A phenylalanine on the first strand of the target was the most distinctive residue of the site, an aromatic ring on a face otherwise rich in lysines, prolines and serines. The target was a fibronectin type-III domain of human neural cell adhesion molecule L1-like protein, and the binder a two-helix miniprotein of 74 residues. All structures and effects on binding were evaluated by computation, and none was measured.

Target sequence: QPTFLKVIKVDKDTATLSWGLPKKLNGNLTGYLLQYQIINDTYEIGELNDINITTPSKPSWHLSNLNATTKYKFYLRACTSQGCGKPITEESSTLGEG

Starting binder: SLEARYAMVMRMYEAAQKALQKLIKMADETREEIRQGDPGAAKRLKKIQKVIEKYLAMLQKYAEQLEALRARLQ

Here is the predicted structure of the unmutated complex.
């Protein structure tokens, strides 16, 4: 899994995440799978959206077209030709309109 | 040796990552200052974000170097 995952910037409809390289890899890193979904205080409620990041050296990703004033959970997995590993997770909320 | 170069670039990556994490914390603190009405905080946040972008570029460069070295080490 990646060494960290942080939301480094948010506004009303975007979020930018940053992460670190995995400490241990089974094979050569080929990229990352970024997943995200809407959550609330009770449970995870939205569909899981998938983003395949095929540039393994990339340390960040910019998400757009998010809902305002909405809490999201993010899952990041490091991937090799053998598949993707366990996720590291982070939560953040977009800002309100206005 | 290739192993020694890999270890050196890995240390450089880790140092840049630590600096980035401090910058992320500073950006979070500056966002709180904006919410509390500090009139200069927005300009400070923009400066911090520019430095964050520089560190993201450094991390990508080091990660590319590590990938190239790993391929040579096989």
């Amino acid at each position: 899994q990646p060494t960290f995952l942080k939301v480094i910037k948010v506004d009303k409809d975007t979020a930018t995440l940053s992460w670190g390289l995995p400490k241990k890899l089974n094979g050569n890193l080929t990229g990352y799978l970024l997943q995200y979904q809407i959550i609330n205080d009770t449970y995870e409620i939205g569909e899981l959206n998938d983003i395949n990041i095929t540039t393994p050296s990339k340390p960040s990703w910019h998400l757009s077209n998010l809902n305002a004033t909405t809490k999201y959970k993010f899952y990041l997995r490091a991937c090799t030709s053998q598949g993707c590993g366990k996720p590291i997770t982070e939560e953040s909320s977009t800002l309100g309109e206005g | 040796s290739l192993e020694a170069r890999y270890a050196m670039v890995m240390r450089m990556y880790e140092a840049a990552q630590k600096a980035l994490q401090k910058l992320i914390k500073m950006a979070d603190e500056t966002r709180e200052e904006i919410r509390q009405g500090d009139p200069g905080a927005a300009k400070r946040l923009k400066k911090i974000q520019k430095v964050i972008e520089k560190y993201l570029a450094m991390l990508q460069k080091y990660a590319e170097q590590l990938e190239a070295l790993r391929a040579r080490l096989q």

At the start, the binder's first helix laid Q17 and Q21 against that phenylalanine, F4, and I24 against the target's K6 and I8. Binder Y13 and R31 hydrogen-bonded to the backbone of target L21 and I8, respectively. The second helix covered the target's stretch from S57 to S60. Each trial modified the best design so far, the template, and positions of changes always refer to the binder.

The first trial changed E to D at position 14 and A to K at position 71, and modeling suggested that the binder gained affinity. Neither position, on the first and second helix respectively, held a steady contact before or after, so the contacts did not explain the gain. Both changes entered the template.

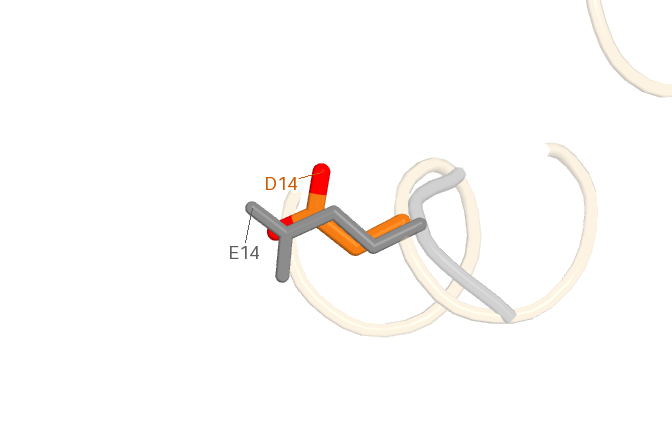
E to D at position 14, with no target residue near enough to draw; close-ups show the old side chain in gray, the new in orange and target residues in blue. Here and below, any dashes link polar atoms that lie close in one sampled model; some don't hold up in repeat predictions, and the text doesn't count them.

With Q to E at position 17, the predicted binding outlook was strongly positive. Glutamate kept the glutamine's hydrogen bond to target T3 and its packing against F4, while binder D14 gained a salt bridge to target K23. A carboxylate of the same reach probably suited this lysine-rich face better than the amide. The change was carried forward.

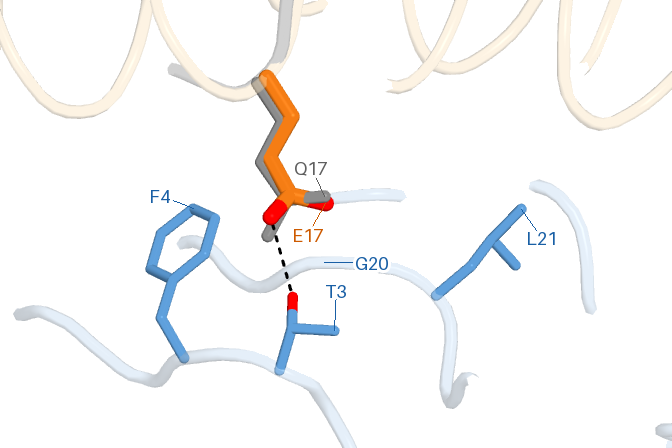
Q to E at position 17, with target T3, F4, G20 and L21.

Following I to Y at position 24 and E to M at position 64, the complex was predicted to be less stable. The tyrosine kept the isoleucine's contacts with target F4, K6 and I8 and added a hydrogen bond to S18, while the methionine lay more fully against S57. Binder D28 also paired with target K6, but binder L56 left target S60. The bulkier ring may have shifted the helices, though the two changes could not be separated. The template stayed.

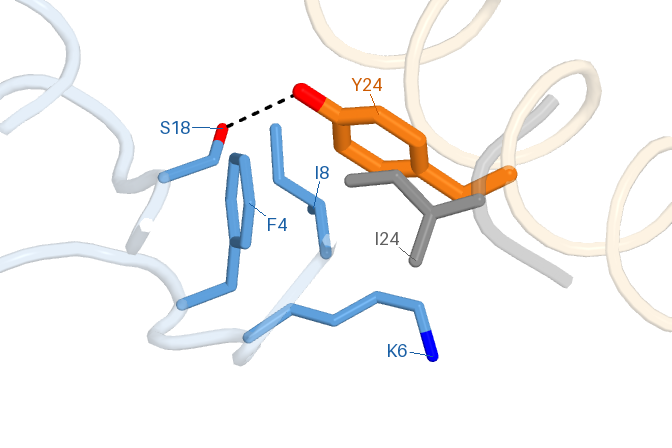
I to Y at position 24, with target F4, K6, I8 and S18.

When the binder took on Q to N at position 60 and L to K at position 66, its predicted engagement was severely impaired. The glutamine had rested on target S57 and P59, and the leucine had grazed target L21. The variant could not be placed reliably on the target, so there were no new contacts to read. A shortened amide or a charge beside a hydrophobic residue might have been responsible, and both were dropped.

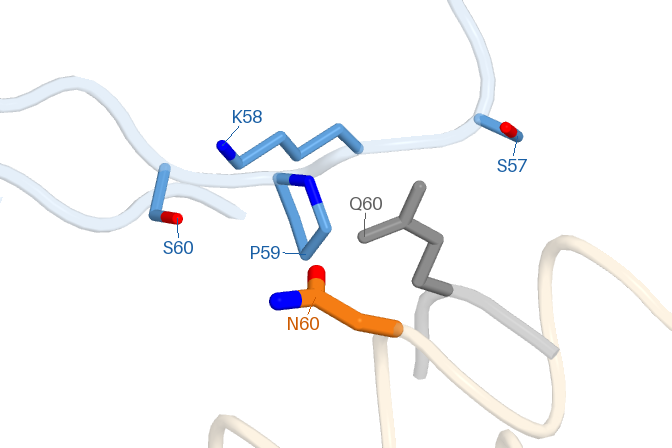
Q to N at position 60, with target S57, K58, P59 and S60.

The next trial, R to H at position 70, brought no predicted advance on the template. Near the end of the second helix, the arginine had only brushed target N28, whereas histidine hydrogen-bonded to it. A bond at the rim competes with water and may have been worth little. Arginine remained.

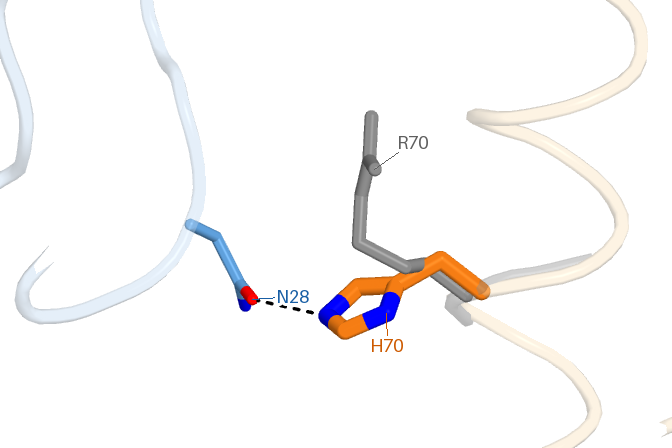
R to H at position 70, with target N28.

Modeling suggested that, upon Q to R at position 21 and E to L at position 67, the binder gained affinity. Arginine lay against target F4 as glutamine had. The leucine settled against target L29, P56 and S57, where glutamate had hardly reached P56, and binder Q60 picked up target K58. A hydrophobic side chain between a leucine and a proline was a plausible source of the gain, although arginine can also interact well with an aromatic ring. The pair joined the template together.

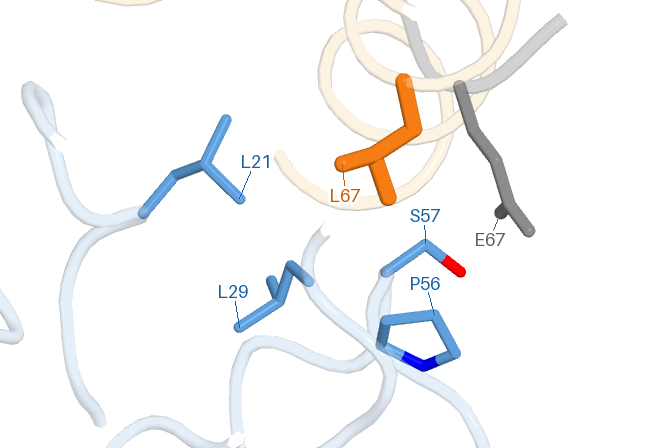
E to L at position 67, with target L21, L29, P56 and S57.

For A to L at position 63, the binding outlook was likely negative. The leucine touched the same target residues as alanine, L21 and S57. Binder M10 reached target L21, but binder I24 lost F4 and binder Q60 lost K58. I took this to mean that the second helix sat too close here for a large side chain. Alanine was kept.

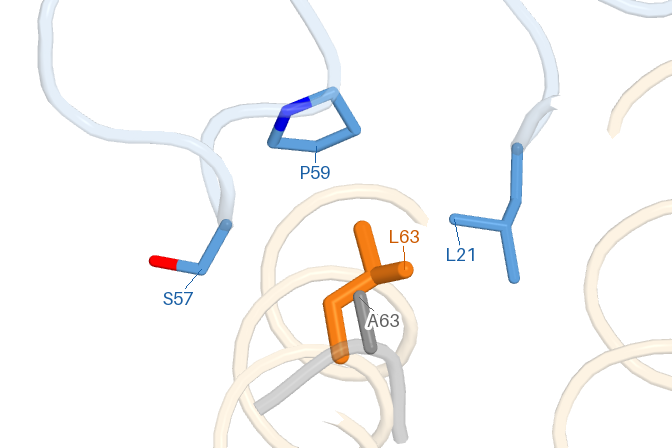
A to L at position 63, with target L21, S57 and P59.

After D to Y at position 14 and E to Y at position 17, the modeled complex was less stable. Binder Y17 still hydrogen-bonded to target T3 and spread over T3, F4 and G20, but Y14 found no steady partner, and the salt bridge to target K23 was gone. The extra aromatic packing apparently did not repay the loss of both acids, and neither tyrosine was retained.

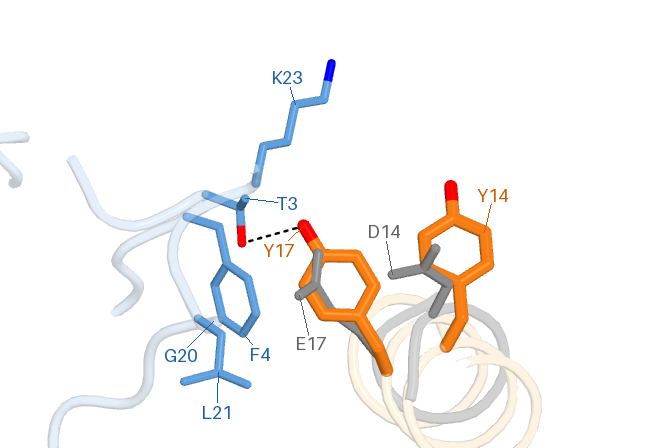
D to Y at position 14 and E to Y at position 17, with target T3, F4, G20, L21 and K23.

With Q to N at position 49 and A to S at position 63, engagement was expected to be preserved. Asparagine gave up a marginal touch on target K9, and serine sat against target L21 and S57 as alanine had, consistent with a slot for small residues. Binder L67 reached target L21 and binder R70 bonded to the backbone of target P22, while binder I24 lost F4. The template was left alone.

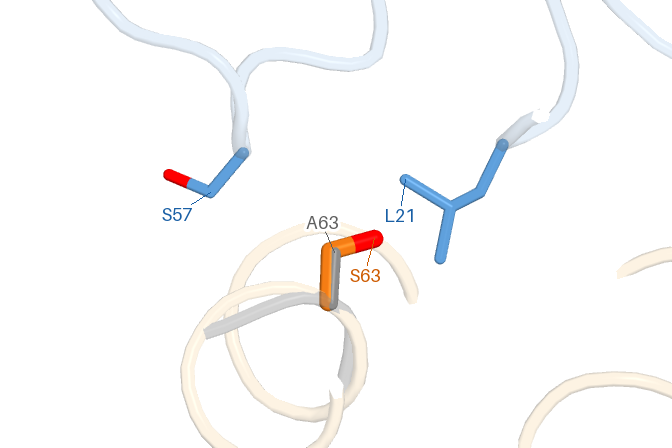
A to S at position 63, with target L21 and S57.

Changing E to V at position 64 and L to D at position 66 left the binder about level with the template in the predictions. Valine made less contact with target S57 than glutamate had, and aspartate took over the leucine's contact with target L21, so a charge at 66 was not necessarily harmful. The new L67 and R70 contacts of the previous trial appeared again. Neither change was adopted.

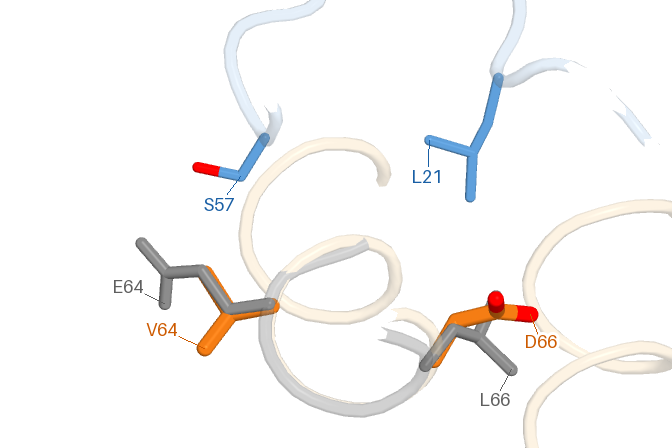
E to V at position 64 and L to D at position 66, with target L21 and S57.

Upon E to D at position 64, modeling suggested that the binder retained its affinity. The shorter acid stayed against target S57 and added a hydrogen bond to it, to no evident benefit. The position seemed permissive, and glutamate stayed.

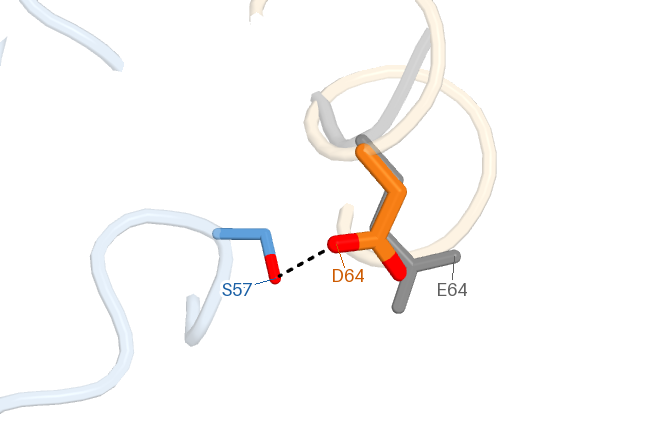
E to D at position 64, with target S57.

For M to K at position 12 and Q to E at position 60, the outlook was likely neutral. Position 12 had no steady contact with either side chain. Glutamate matched the glutamine's packing on target S57, K58 and P59 but formed no salt bridge with the lysine, suggesting that reach mattered more than charge there. The template was unchanged.

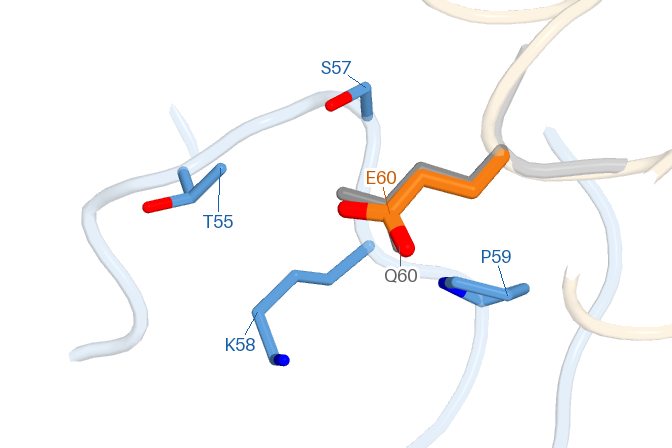
Q to E at position 60, with target T55, S57, K58 and P59.

Following K to A at position 71, a return to the starting residue, the complex was computed to be about equally stable. Only a faint contact with target N28 disappeared. This hinted that D14 had been the useful change in the first trial, though the surrounding sequence now differed. Lysine stayed in the template.

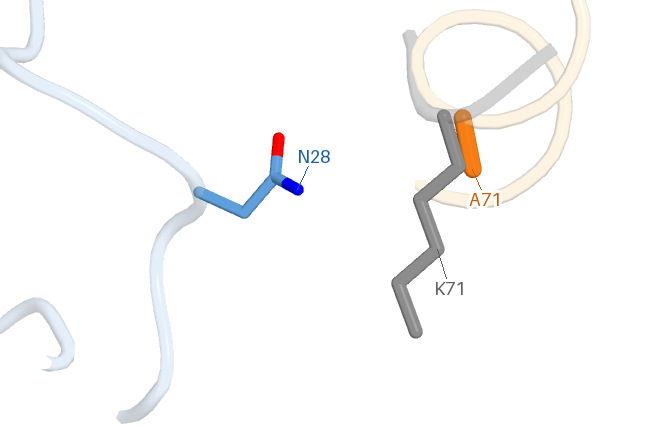
K to A at position 71, with target N28.

When the binder took on E to N at position 17 and L to A at position 59, its predicted engagement was impaired. Asparagine still met target F4 but lost the hydrogen bond to T3, and alanine scarcely reached target P59, which leucine had covered. Binder D14 lost its salt bridge, and binder I24 came away from F4 and K6. Shortening side chains on both helices probably loosened the fit, and the pair was discarded.

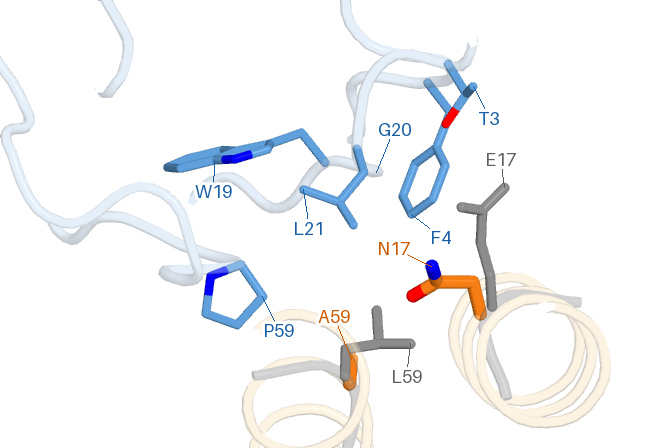
E to N at position 17 and L to A at position 59, with target T3, F4, W19, G20, L21 and P59.

The change of L to I at position 66 was a predicted improvement on the template. Isoleucine lay against target L21 as leucine had, binder L67 also reached that residue, and binder R70 bonded to the backbone of target P22. Its branching may have fitted better, but those added contacts had also appeared in neutral trials and did not fully explain the gain. Isoleucine was carried forward.

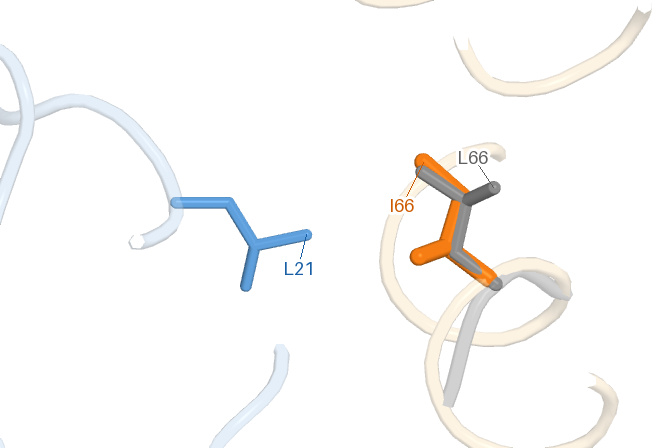
L to I at position 66, with target L21.

Modeling suggested that, upon E to D at position 17, the binder lost a great deal of affinity. Aspartate, with the same charge but a methylene shorter, lost the hydrogen bond to target T3 and only skimmed F4. As with asparagine, the side chain appeared too short for the job. Glutamate remained.

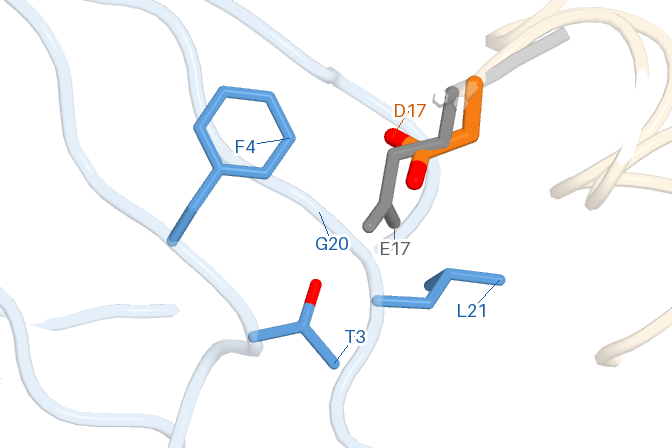
E to D at position 17, with target T3, F4, G20 and L21.

The best design overall was therefore the template carrying D14, E17, R21, I66, L67 and K71. It was predicted to bind far better than the starting design, with a confidently modeled interface.

Final binder: SLEARYAMVMRMYDAAEKALRKLIKMADETREEIRQGDPGAAKRLKKIQKVIEKYLAMLQKYAEQILALRKRLQ

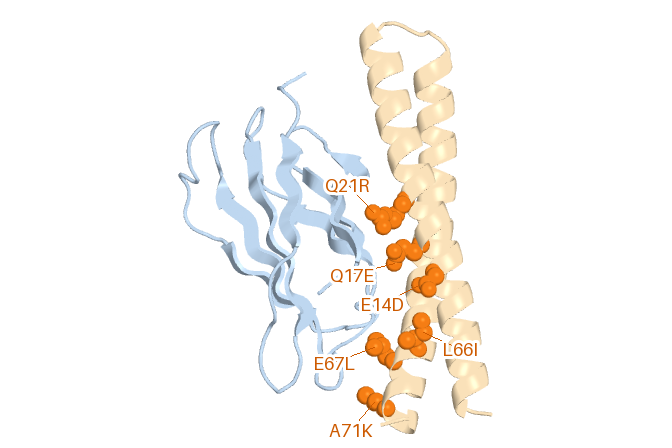
The final complex, with the target in pale blue, the binder in pale orange and side chains that differ from the start as orange spheres.

On the binder's first helix, the predictions favored glutamate at 17, long enough to bond to target T3 while lying on F4, and aspartate at 14 to pair with target K23. Binder R21 covered F4, I24 met K6 and I8, and Y13 and R31, never varied, held the target backbone. On the second helix, they favored hydrophobic I66 and L67 around the target's L21, L29 and P56, a small residue at 63, and the retention of L59 and a glutamine-length side chain at 60 over target P59. Positions 64, 70 and 71 tolerated the single changes tried. The predictions argued against a short side chain at 17 or a bulky one at 63 and, less certainly because the changes came in pairs, against tyrosines at 14, 17 and 24, alanine at 59, asparagine at 60 and lysine at 66.